The starting design is a 68-residue helical minibinder set against a UPF0102 protein, Spiaf_1220, from Spirochaetaceae. Its first and third helices lie along one target helix and the adjoining strand and loops. All structures and binding outcomes here are computed, with no measured affinities behind them.

Target sequence: MTEPEAAAARGRWGEIAATGYLQSCGHRILQNNYKRRTGEVDIISMDGDVIVCTEVKTWFGAGSDDLSRAVSPAKQRRICKTAAVFLLENPRYAGCGVRFDIILIGKDTGISHFSDAFQGAG

Starting binder sequence: MSREERDRRRRRRISRKLLALVESGPMDDDLIDEILEAIAKLDPDDPEERAMIEVARFVLRVVRRARQ

Computed backbone of the complex, before any changes:
């Protein structure tokens, strides 16, 4: 397996694990790998009446302030724009709240879920 | 044309403007003004129009944050 193939497999595994984790928390999964010109959102789910857009990071390094480098401001903007496209394309969710989560999956540390990790609007 | 058809056409127009704004690279102040004028005409007591106002507000906040 080439290095790019190994990285892709780790990403797929992480998204599957994060999806299962969110389902175990009571989320209803709406979309996986939602891609538009504006960017992509790894998982879109419902937590009650809240649309949750989750970014998944796999094999994230240990011993650092993970959120400060996990999702850059530019990536946050792309995720927020893509969430906006999702709402425009799916008007039945227009009355829902919107939240942005991060799930970190460590090689040795398991799953860390950071709810409301960044704001869609400042 | 029926009221329902007119309302659906108006909402579609607003959605197209919002989509264009989100997909544009540079901030388009003229388009923002058009959207603000359009949502100002919506009835906040009508559940469907209130939902459109809330989506429009979310989109505008996202675009403004990206400008910063």
């Amino acid at each position: 397996m080439t290095e790019p193939e190994a990285a892709a497999a780790r990403g797929r595994w992480g998204e599957i694990a994060a999806t299962g984790y969110l389902q175990s928390c009571g989320h209803r999964i709406l979309q996986n790998n939602y891609k538009r010109r504006t960017g992509e959102v790894d998982i879109i789910s419902m937590d009650g009446d809240v649309i949750v857009c989750t970014e998944v990071k796999t094999w994230f390094g240990a011993g650092s302030d993970d959120l400060s480098r996990a999702v850059s401001p530019a990536k946050q903007r792309r995720i927020c724009k893509t969430a906006a496209v999702f709402l425009l394309e799916n008007p039945r969710y227009a009355g829902c709240g919107v939240r942005f989560d991060i799930i970190l999956i460590g090689k040795d540390t398991g799953i860390s879920h950071f709810s409301d990790a960044f704001q869609g609007a400042g | 044309m029926s009221r329902e058809e007119r309302d659906r056409r108006r909402r579609r127009r607003i959605s197209r403007k919002l989509l264009a704004l989100v997909e544009s690279g540079p901030m388009d102040d003229d388009l923002i003004d058009e959207i603000l004028e359009a949502i100002a005409k919506l009835d906040p007591d009508d559940p469907e129009e209130r939902a459109m106002i809330e989506v429009a507000r979310f989109v505008l906040r996202v675009v403004r944050r990206a400008r910063q």

From the binder's first helix, Leu18, Leu19 and Val22 cover target Lys81, Val85 and Leu88. On its third, Phe58 sits among target Ala84, Leu87, Val98 and Phe100, while Arg65 hydrogen-bonds to the backbone of target Gln119. Each mutant is a binder variant, made from and compared with the current lead.

A66L enlarges an alanine that only grazes target Arg77 and Lys81. Predicted affinity is higher, and the mutant becomes the current lead. Leucine rests against both residues, probably using the hydrocarbon stems beneath their charged tips as a nonpolar surface.

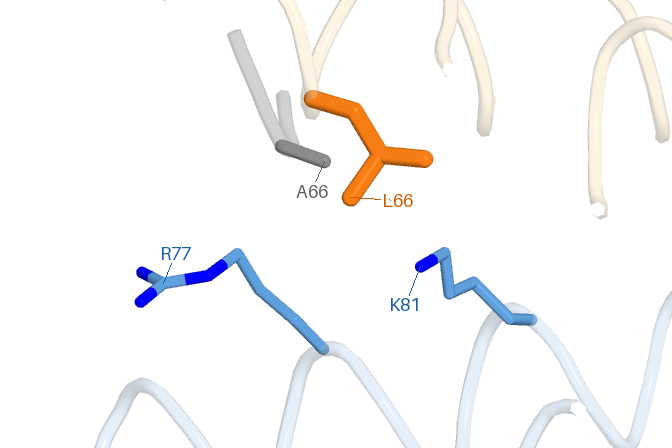
A66L beside target Arg77 and Lys81, with the old side chain gray, the new one orange and the target blue. Here and below, any dashes link polar atoms that lie close in one sampled model; the text follows the consensus of the predictions, so the two can differ.

L18M, V59L, R61M and V62L come together. Binder Leu18 and Val59 touch target Leu88, Arg61 hydrogen-bonds to the backbone of target Ala121, and Val62 meets target Cys80 and Ala121. The result is a large predicted loss, with no reliable binding arrangement. Crowding or the removal of the hydrogen bond could contribute, but neither is isolated.

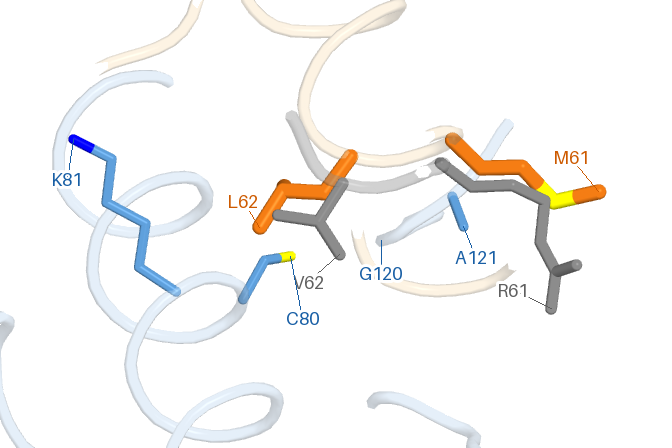
V62L and R61M with target Cys80, Lys81, Gly120 and Ala121.

L66Q puts an amide in place of the leucine lying against target Arg77 and Lys81. The mutation is computed to be unfavorable. Glutamine reaches the same two residues, which suggests that leucine's nonpolar character matters as well as its length.

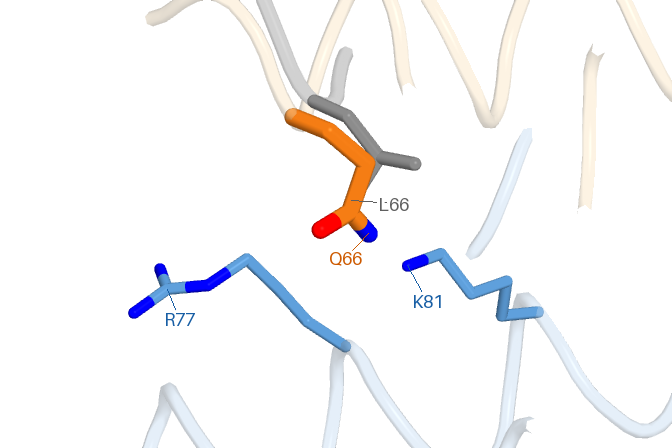
L66Q with target Arg77 and Lys81.

R65A truncates the binder arginine that leans on Ala121 in the target's C-terminal tail. Predicted affinity is lower. Alanine merely brushes target Gly120 and appears too short to hold the tail.

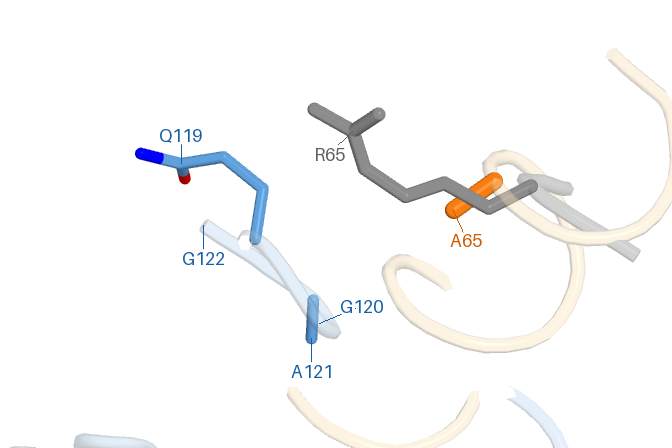
R65A and the target segment from Gln119 to Gly122.

F58H exchanges the ring that contacts target Ala84, Leu87, Val98 and Ala121. This is predicted to be damaging. Histidine retains only Leu87 and Val98, as might be expected of a smaller, more polar ring in a hydrophobic pocket.

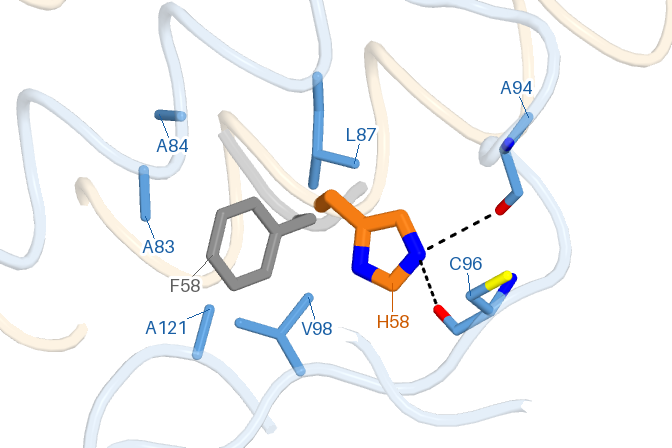
F58H among target residues including Ala84, Leu87, Val98 and Ala121.

L19E, V22A, F58W and L66V alter four contacts at once: binder Leu19 with target Val85 and Leu88, Val22 with target Lys81, Phe58 with its pocket, and Leu66 with target Arg77 and Lys81. Predicted affinity is far lower. The binder is modelled on a different surface, with its tryptophan near target Arg10, Trp59 and Ile105. The original fit has presumably been spoiled, though no single mutation can be blamed.

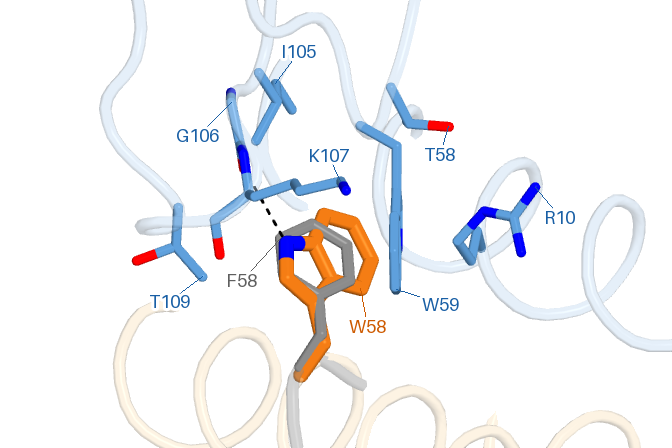
F58W in an overlay of the two binders, with target residues including Arg10, Trp59, Ile105 and Lys107.

V55F introduces a ring where valine nestles among target Leu87, Leu88 and Ala94. It is predicted to be severely damaging, and the binder finds no convincing placement. The space against the target helix is probably too tight for phenylalanine.

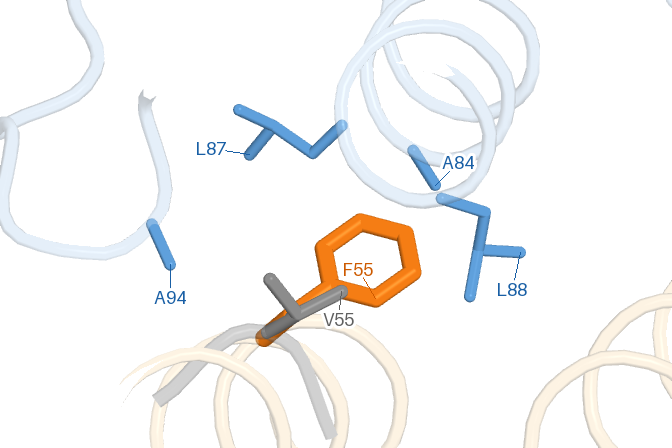
V55F overlaid on the current lead's complex, with target Ala84, Leu87, Leu88 and Ala94.

V22E and F58W replace the valine beside target Lys81 and the phenylalanine beside target Leu87 and Val98. A large predicted loss follows, and the complex cannot be modelled with confidence. Tryptophan may overfill the pocket, but both mutants containing it also change binder position 22, so the cause remains open.

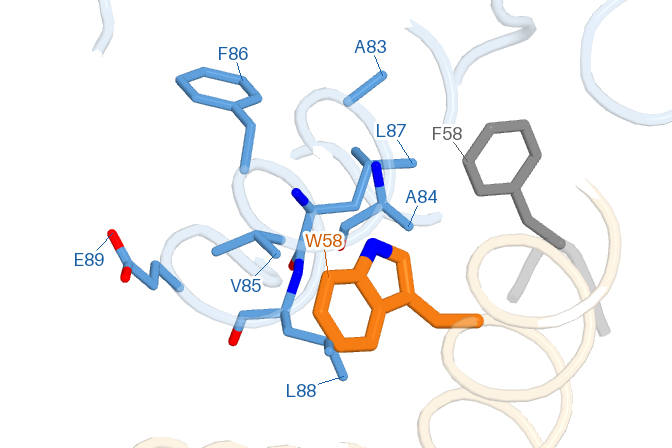
F58W overlaid on the current lead's complex, with target residues Ala83 to Glu89.

R65Q substitutes a neutral amide for the arginine resting on target Ala121. This is computed to be strongly unfavorable. Glutamine only skims target Gly120 and Ala121, again suggesting a need for arginine's reach or charge. The contacts do not explain why it fares worse than alanine.

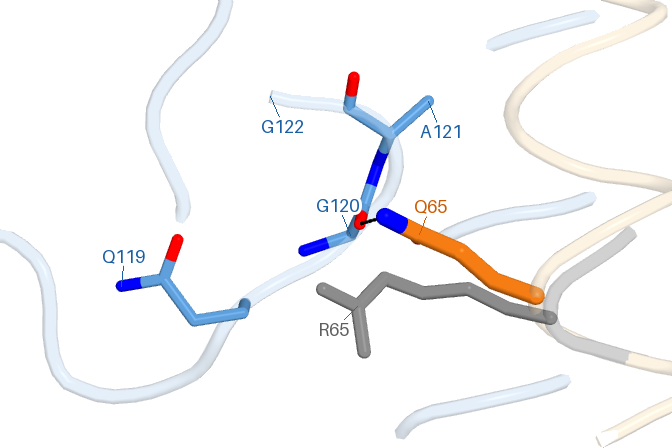
R65Q with target Gln119, Gly120, Ala121 and Gly122.

R65S places a small hydroxyl side chain at the same contact with target Ala121. Predicted affinity is lower. Serine makes glancing contact with target Gly120 and Gly122, so polarity alone seems unable to replace arginine, even though binder Val62 picks up target Lys81.

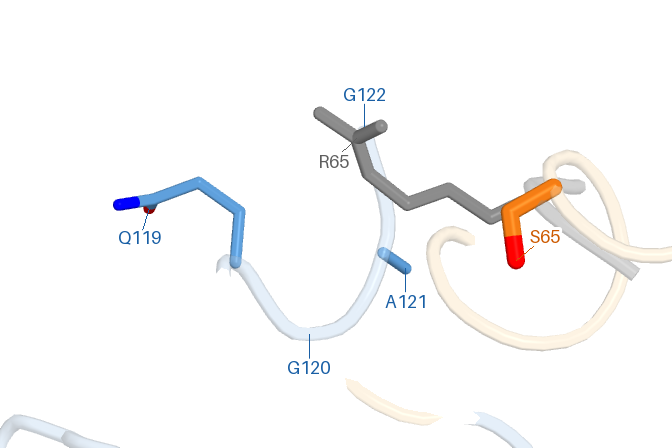
R65S next to target residues Gln119 to Gly122.

F58Y adds a hydroxyl to the ring held by target Ala84, Leu87, Val98 and Ala121. The mutation is predicted to be advantageous and joins A66L in the current lead. Tyrosine keeps all four partners, while binder Val62 loses target Cys80. The pocket evidently accommodates the hydroxyl, but the contacts do not account for the gain.

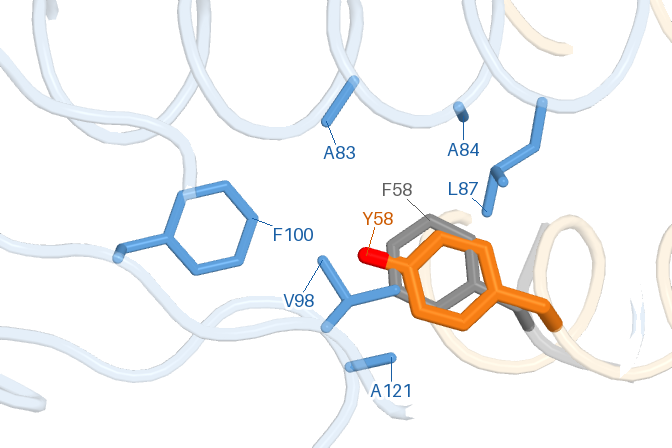
F58Y surrounded by target Ala83, Ala84, Leu87, Val98, Phe100 and Ala121.

The next mutant combines L19M, E54R, R65A and L66M. In the current lead, Leu19 touches target Val85 and Leu66 touches target Arg77 and Lys81. Binder Glu54 hydrogen-bonds to the backbone of target Gly95, and Arg65 to that of target Gln119 and Gly120. The combination is computed to be unfavorable. Binder Met19 adds target Leu88, and Tyr58 gains a hydrogen bond to the backbone of target Cys80. However, the bonds from positions 54 and 65 disappear and Met66 misses target Arg77. R65A, already a predicted loss alone, plausibly contributes.

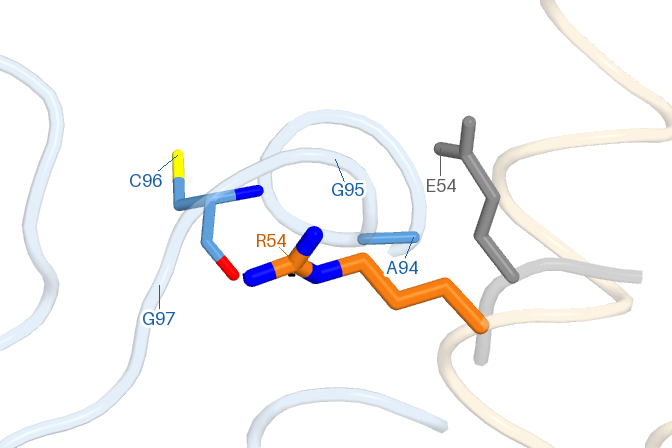
E54R with target Ala94, Gly95, Cys96 and Gly97.

A51Q and R67A change an alanine just within reach of target Pro91 and Ala94 and an arginine with no lasting target contact. The pair gives a predicted gain, and both enter the current lead. Binder Gln51 lies more fully against Pro91 and Ala94, while Ala67 stays clear of the target. Better coverage of this edge is a reasonable explanation, although the mutations are not tested separately.

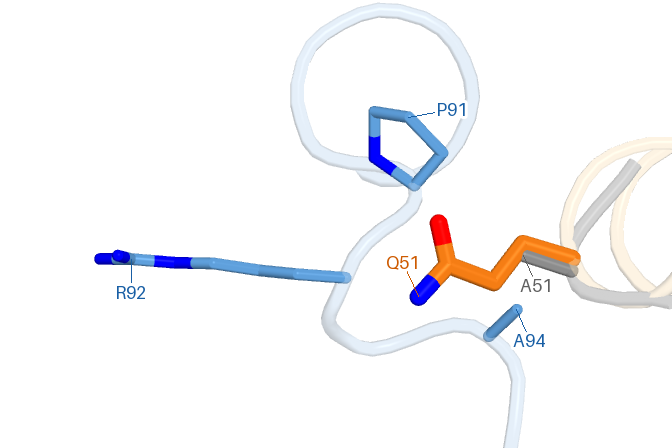
A51Q with target Pro91, Arg92 and Ala94.

L36N, D45G, V55A and V59A follow as a set. Binder Leu36 and Asp45 have no persistent target partners, whereas Val55 meets target Leu87, Leu88, Pro91 and Ala94, and Val59 meets target Leu88. Predicted affinity is higher, and all four are carried forward. Binder Ala55 keeps every partner but Ala94, and Ala59 lightly touches target Ala84 and Leu88. The binder's first helix also changes partners: Leu19 gains target Glu89, and Val22 moves from target Lys81 to Leu88. Smaller side chains may let the helices settle more closely, consistent with V55F, but the credit belongs to the whole set.

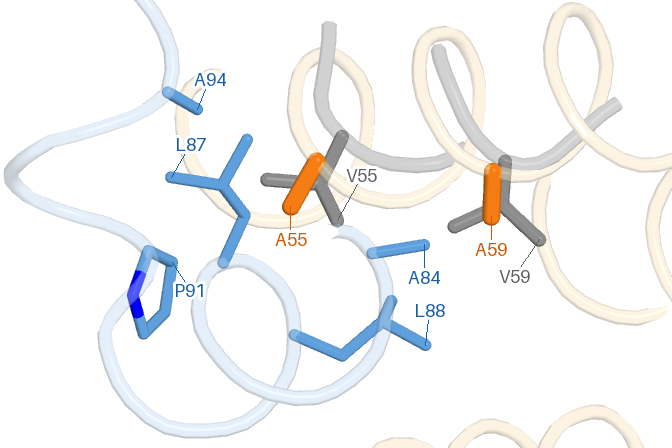
V55A and V59A with target Ala84, Leu87, Leu88, Pro91 and Ala94.

Y58F and V62A remove the hydroxyl from the pocket tyrosine and shorten the valine that contacts target Ala84. Together they are predicted to be highly damaging. Phenylalanine keeps the ring's partners and adds target Ala83, but binder Ala62 only grazes its target neighbors. Undoing the earlier tyrosine gain probably costs something, and the shorter side chain at 62 may leave a gap.

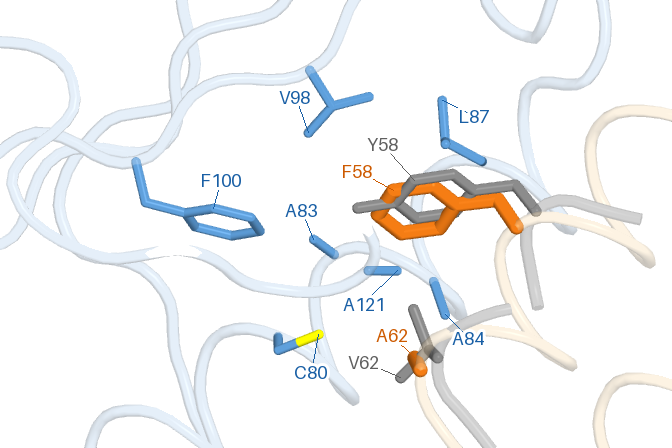
Y58F and V62A with target residues including Cys80, Ala84, Leu87 and Val98.

M27E introduces a charge in a binder loop, where methionine lies against target Lys81. Predicted affinity falls sharply. Despite the opposite charges, glutamate forms no lasting contact with the lysine, and the binder's first helix loses the contacts it recently gained. As with binder position 66, Lys81 seems better served by a nonpolar partner.

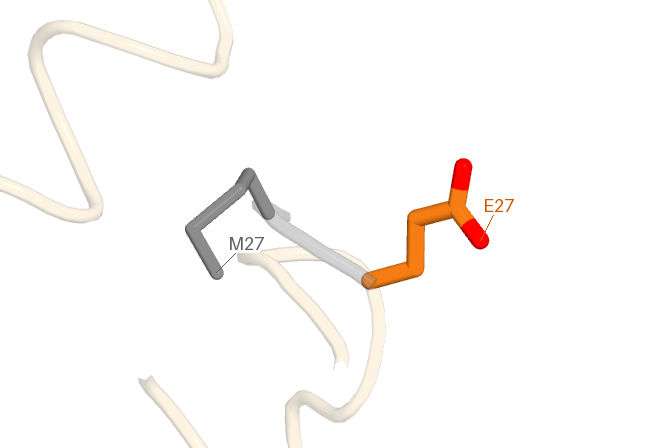
M27E in an overlay of the two binders, with no target residue near enough to be drawn.

Q51E and A59E place carboxylates where glutamine contacts target Pro91 and Arg92 and where alanine brushes target Ala84 and Leu88. The outcome is a large predicted loss, with no dependable model of the complex. Burying a larger, charged side chain at binder position 59 is a plausible cause, though Q51E may share the blame.

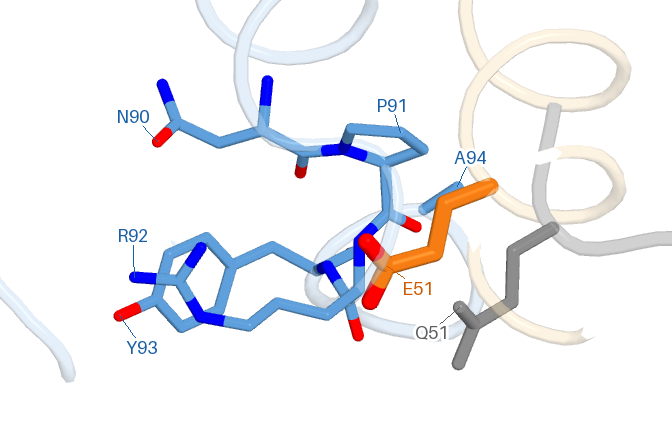
Q51E overlaid on the current lead's complex, with target residues Asn90 to Ala94.

The best design overall carries L36N, D45G, A51Q, V55A, F58Y, V59A, A66L and R67A. Its predicted affinity is far higher than that of the starting design, and its interface is modelled with confidence.

Final binder sequence: MSREERDRRRRRRISRKLLALVESGPMDDDLIDEINEAIAKLDPGDPEERQMIEAARYALRVVRRLAQ

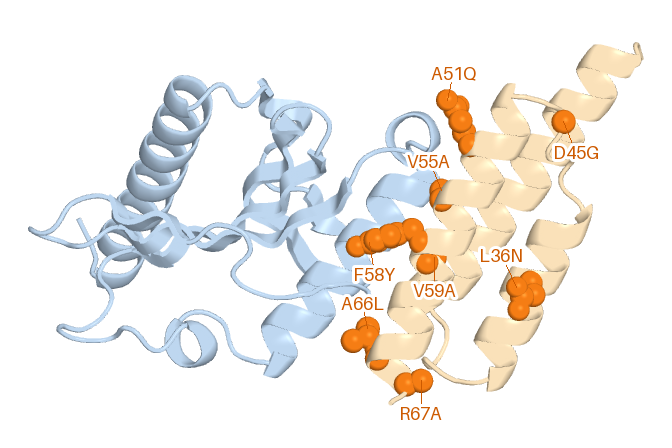
The final complex, with the target pale blue, the binder pale orange and the side chains that differ from the start as orange spheres.

For this target, the predictions favor a largely nonpolar face fitted closely to the helix bearing target Ala84, Val85, Leu87 and Leu88. Binder position 58 does best with tyrosine in the pocket beside target Leu87 and Val98, and Leu18, Leu19, Val22 and Val62 cover the neighboring surface. Target Arg77 and Lys81 prefer hydrophobic partners, supplied by binder Leu66 and, for the lysine, Met27. Binder position 65 needs arginine to engage the target's tail. Small residues at binder positions 55 and 59 and glutamine at 51 are also favored, though only as parts of combined mutants.

The predictions argue against a bulky ring at binder position 55, histidine at 58, shorter side chains at 65, and polar or acidic replacements at 66 and 27. Tryptophan at 58, glutamate at 59 and alanine at 62 also warrant caution, although each appears only alongside other mutations.